# A nanobody against a polymerase beta nucleotidyltransferase domain

This site mixes exposed carboxylates and arginines with aromatic and aliphatic patches. A binder that covers it must replace the water around those charges while fitting the nonpolar surface between them. The target is a polymerase beta nucleotidyltransferase domain-containing protein from the Parcubacteria group. All structures and binding outcomes here are computed, and none is measured.

Target: MIEEQYLTKLKSLIEQKIGKEPVKIFIYGSSLERDNFRDIDLGIEGQLSARQISELREYFEESTFPYQIDIIDFNQVSPDFKKEVLNSKMLWIKN

Starting nanobody: QVQLQESGGGLVQAGGSLRLSCAASERNLSTFTMGWFRQGPGKEREFAAAIRWSGGSTYYADSVKGRFTISRDNDKNTVYLQMNSLKPDDTAVYYCAASYLSFELMEKYPGEIDYWGQGTQVTVSS

Numbering is sequential along each chain and follows no antibody scheme. Each step mutates the template, the best nanobody so far, and only a predicted improvement replaces it.

## 1. S30→R

S30→R in CDR1 is a predicted gain. Serine only grazes target E61, whereas arginine reaches the acidic helix face and forms salt bridges with target E58 and E62. Binder N28 also gains a hydrogen bond to E58. Charge complementarity is the likely cause, and R30 joins the template.

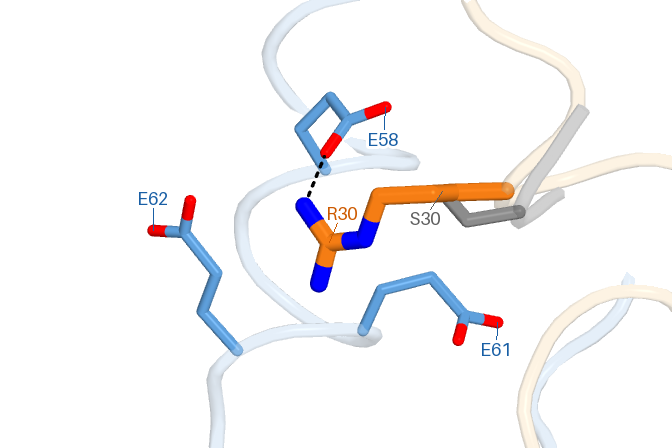
S30→R near target E58, E61 and E62, with the old side chain gray, the new one orange and target residues blue. Here and below, any dashes link polar atoms that lie close in one sampled model; the text follows the consensus of the predictions, so the two can differ.

## 2. S102→Y

With S102→Y in CDR3, predicted affinity falls sharply. The serine lies against target D39 and hydrogen-bonds to target D41. Tyrosine yields no reliable bound structure, so its contacts cannot be read, but the ring may be too large for this spot.

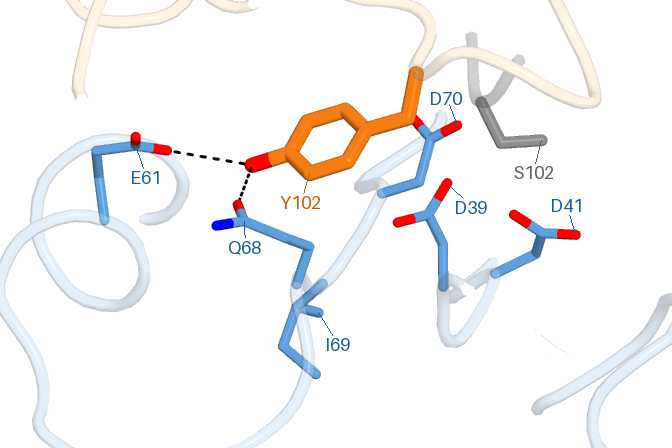
S102→Y with target D39, D41, E61, Q68, I69 and D70.

## 3. T31→S

T31→S in CDR1 leaves predicted affinity about level. Serine keeps threonine's contact with target R57 and adds a hydrogen bond to target E61, while binder N28 loses its bond to target E58. These changes may cancel, and T31 stays.

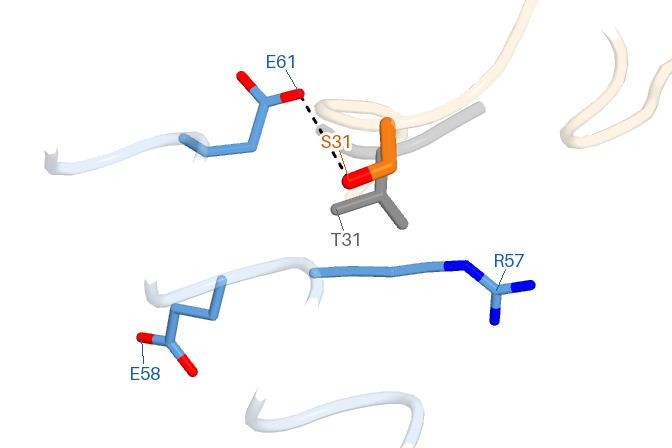
T31→S beside target R57, E58 and E61.

## 4. T31→Y

T31→Y is computed to be unfavorable. The ring extends the contact from target R57 to E58 and E61, and binder S102 now touches target D70. The N28 bond disappears again, but serine loses it without a net penalty. Perhaps the ring screens the glutamates from water without compensating them.

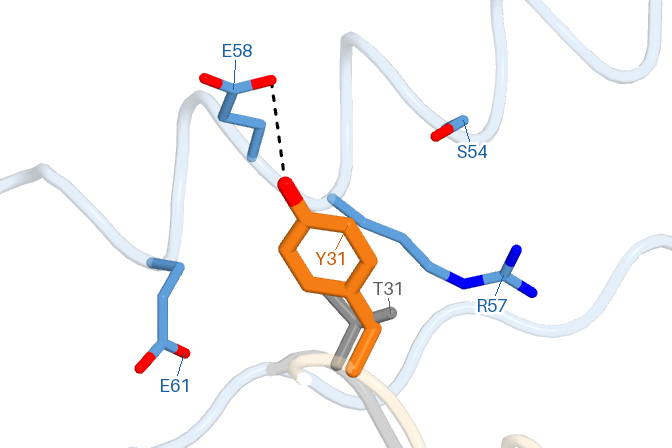
T31→Y with target S54, R57, E58 and E61.

## 5. Y109→F

Y109→F in CDR3 brings a predicted loss. Both rings rest against target F81 and E84, but only tyrosine hydrogen-bonds to E84. Since the mutation removes just the hydroxyl, that bond probably accounts for the difference.

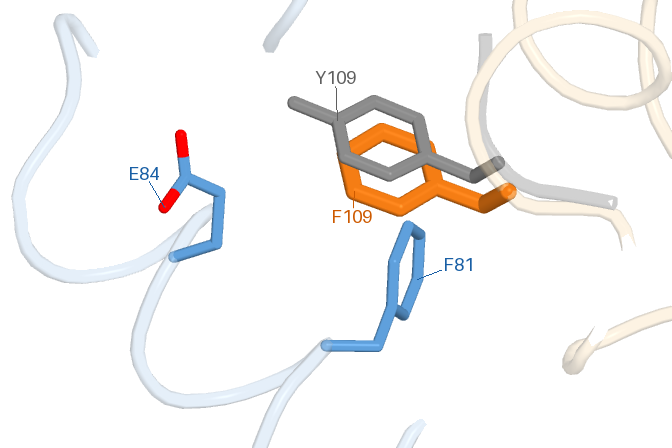
Y109→F next to target F81 and E84.

## 6. S54→Y

S54→Y in the binder's CDR2 is computed to be strongly unfavorable. Serine hydrogen-bonds to target E61, and with tyrosine the complex cannot be modelled with confidence. A hydroxyl on a much longer, rigid side chain is probably unable to take serine's place.

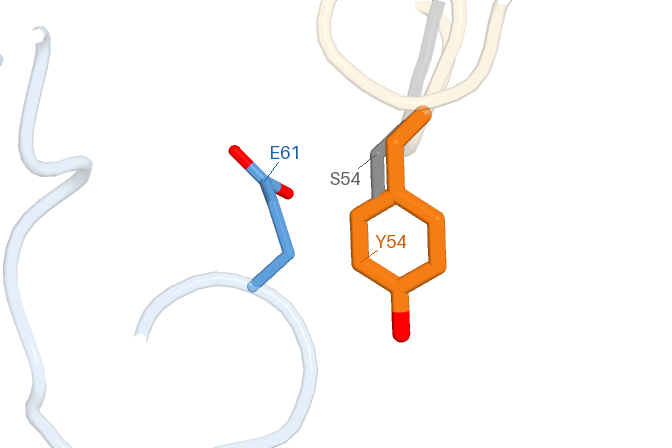
Binder S54→Y near target E61.

## 7. Y100→W

Y100→W in CDR3 makes little predicted difference. Either ring lies against target R57, a common pairing for aromatics and arginine. The larger indole finds no new partner, and the template is unchanged.

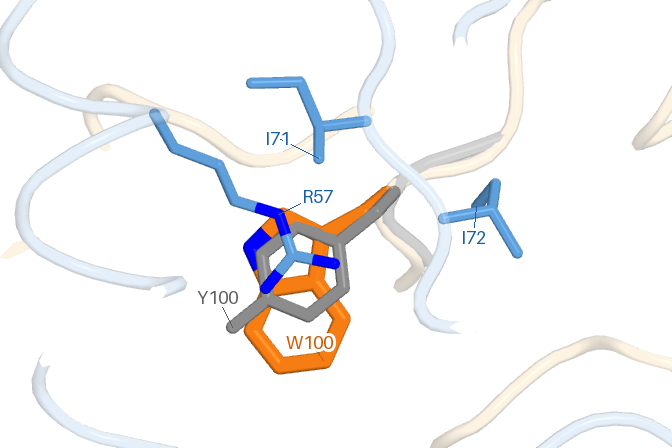
Y100→W with target R57, I71 and I72.

## 8. R30→M

Predicted affinity falls with R30→M. Methionine is long enough to touch target E58 and E61, but it cannot form arginine's salt bridges with E58 and E62. Reach without charge appears insufficient on this helix.

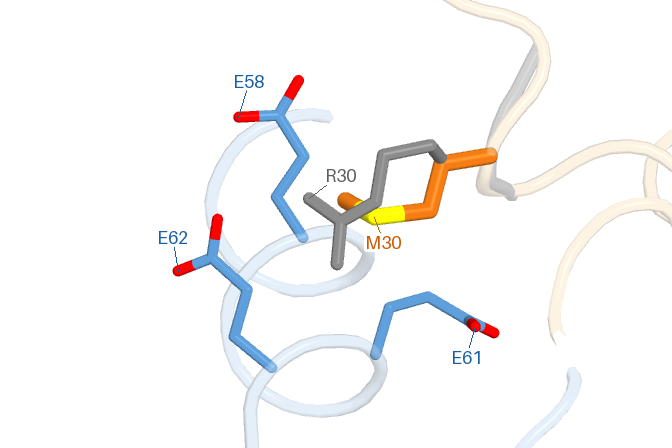
R30→M beside target E58, E61 and E62.

## 9. S102→L

S102→L is a large predicted loss. As with tyrosine, no trustworthy binding mode emerges. Leucine cannot replace serine's hydrogen bond to target D41, and it brings nonpolar bulk to an acidic patch. Both substitutions suggest a need for something small and polar.

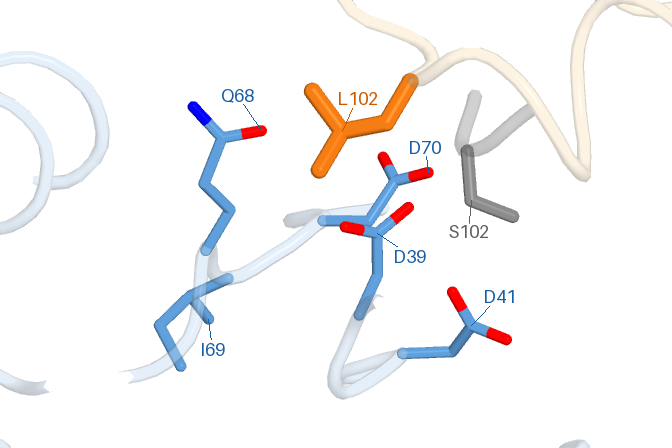
S102→L with target D39, D41, Q68, I69 and D70.

## 10. Y59→F

Y59→F in CDR2 is computed to be roughly neutral. Tyrosine only brushes target R38, and phenylalanine has no persistent target contact. This peripheral hydroxyl seems to contribute little, and Y59 remains.

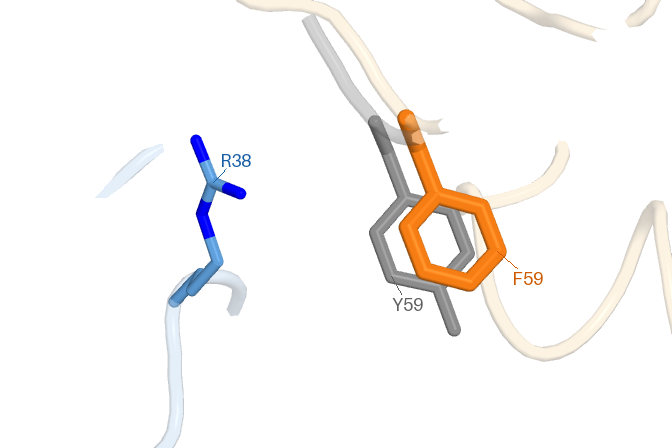
Y59→F near target R38.

## 11. R30→K

Predicted affinity holds about steady with R30→K. Lysine keeps the salt bridge to target E62 and leans on E61, though it gives up the bridge to E58. Taken with serine and methionine, this points to positive charge as the useful feature. The template keeps arginine.

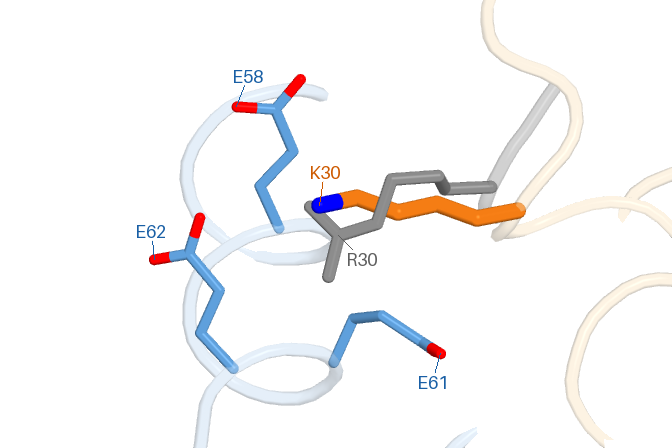
R30→K with target E58, E61 and E62.

## 12. Y100→H

Y100→H is computed to be favorable. Histidine preserves the contact with target R57 and adds a hydrogen bond to it, as a neutral imidazole can by accepting a proton donor. Neither tyrosine nor tryptophan makes this bond, so it plausibly explains the gain. H100 is carried forward.

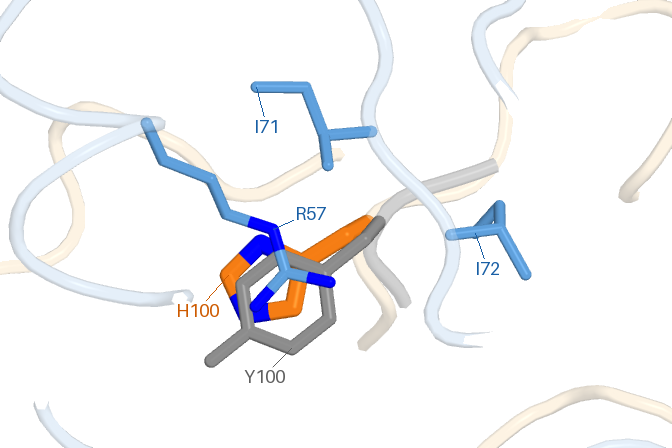
Y100→H with target R57, I71 and I72.

## 13. T33→I

With T33→I in CDR1, predicted affinity rises. Neither side chain makes lasting contact with the target, and binder S102 loses its contact with target D39. The contacts do not explain the gain, though isoleucine might support the neighboring loops. I33 enters the template.

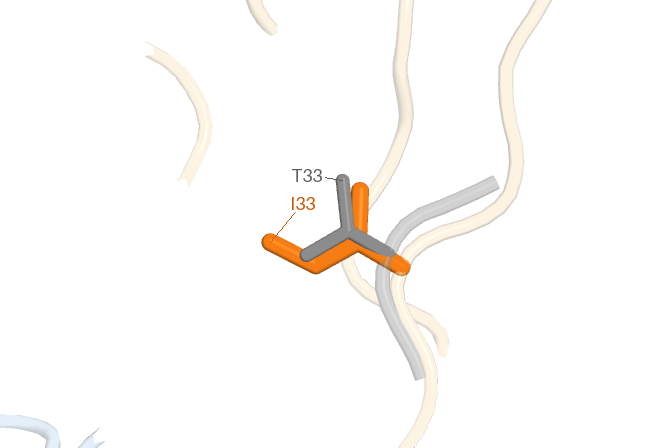
T33→I, with no target residue close enough to draw.

## 14. Y59→W

Y59→W gives no clear predicted change. Tryptophan, like tyrosine, only skims target R38. This edge position appears indifferent to which of these aromatics it carries, and Y59 stays.

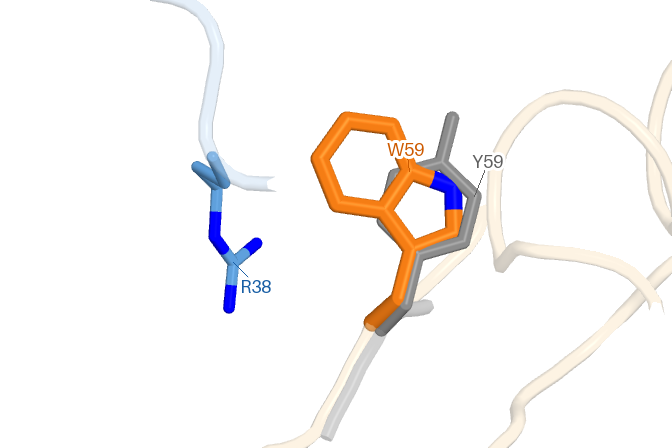
Y59→W near target R38.

## 15. F32→Y

F32→Y in CDR1 is essentially neutral in the prediction. Neither ring steadily engages the target, so the added hydroxyl has no partner there. The template keeps F32.

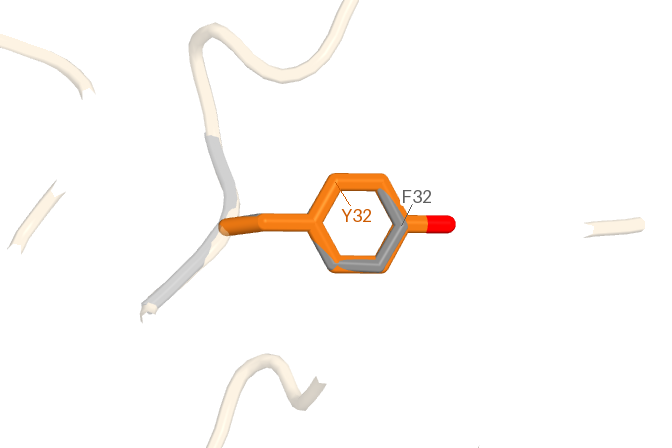
F32→Y, with no target residue within drawing range.

## 16. T31→W/S54→K/L105→T/Y109→H

T31→W/S54→K/L105→T/Y109→H, spanning all three CDRs, is a large predicted loss. W31 keeps threonine's contacts with target R57 and E58, adds E61 and hydrogen-bonds to the target's own S54. K54 touches target E61 but lacks serine's hydrogen bond. Where leucine rests on target Y28, T105 hydrogen-bonds to it and touches target F81. H109 retains F81 but loses target E84.

Elsewhere, binder N28 and H100 lose their hydrogen bonds to target E58 and R57, and R30 loses its salt bridge to target E62. Binder E104 gains a bond to the backbone of target S30 but approaches the like-charged target D41. No single mutation can be blamed, although bulk at 31 and 54 and loss of the E84 bond echo earlier predicted losses.

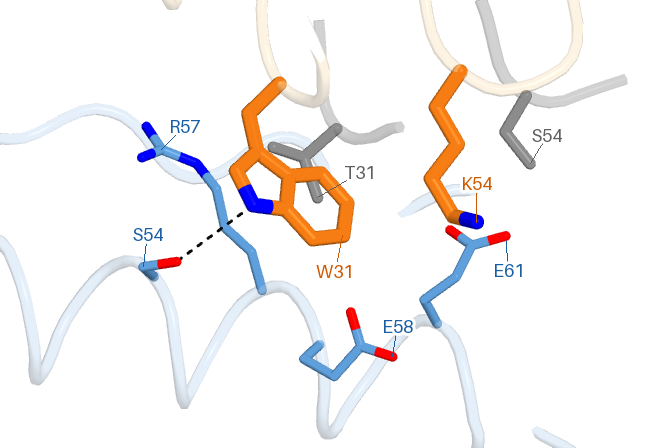
T31→W/S54→K with target S54, R57, E58 and E61.

## 17. G55→S/S99→T/L105→M/D114→N

For G55→S/S99→T/L105→M/D114→N, predicted affinity rises. Position 55 in CDR2 and positions 99 and 114 in CDR3 have no steady target contact before or after. M105 keeps leucine's contact with target Y28 and extends to D41, while binder E104 comes close to D41, a potential repulsion. Flexible methionine may fit better, and D114→N removes a negative charge near an acidic site, but the effects cannot be separated. All four mutations are kept.

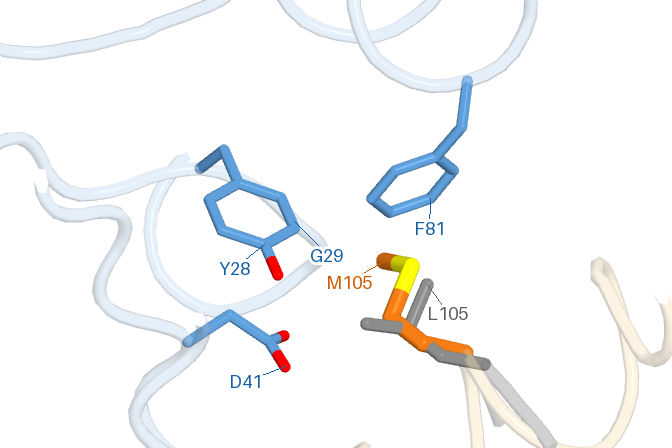
L105→M with target Y28, G29, D41 and F81.

## The final design

The best design is that of step 17, carrying S30→R/T33→I/G55→S/S99→T/Y100→H/L105→M/D114→N. It shows a large predicted gain over the start, and its interface is modelled with confidence.

Final nanobody: QVQLQESGGGLVQAGGSLRLSCAASERNLRTFIMGWFRQGPGKEREFAAAIRWSSGSTYYADSVKGRFTISRDNDKNTVYLQMNSLKPDDTAVYYCAATHLSFEMMEKYPGEINYWGQGTQVTVSS

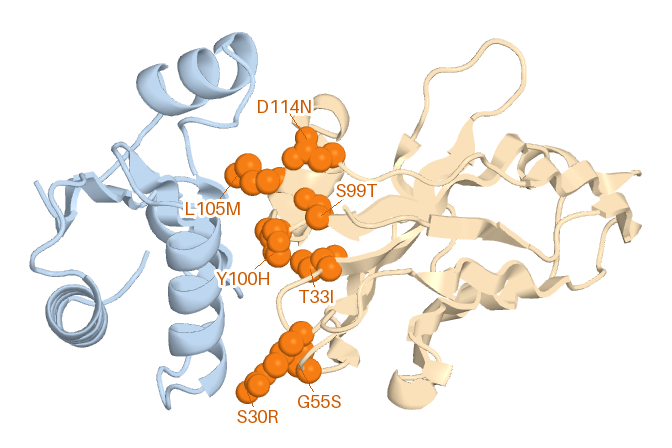
The final complex, with the target pale blue, the binder pale orange and side chains that differ from the start as orange spheres.

## What this target wants

The predictions favor a long, positive side chain at binder position 30, facing target E58 and E62, and histidine at 100, hydrogen-bonding to target R57. They favor serines at 54 and 102, bonded to target E61 and D41, and threonine or serine at 31. Tyrosine at 109 supplies a ring for target F81 and a hydroxyl for E84. Isoleucine at 33 is favored for unclear reasons, and methionine at 105, against target Y28, is supported only in combination.

Other contacts persist but are never tested by mutation. Binder R52 forms salt bridges with target D39 and D70, T58 makes a backbone hydrogen bond with target R38, and L101 covers target I72. Binder E104 and E112 hydrogen-bond to target S30 and S78, respectively.

The predictions argue against bulky side chains at 31, 54 and 102, an uncharged residue at 30, and removing the hydroxyl at 109. Aromatic swaps at 32 and 59 offer little. Overall, they favor pairing the target's charges with well-placed polar partners over simply covering more of its surface.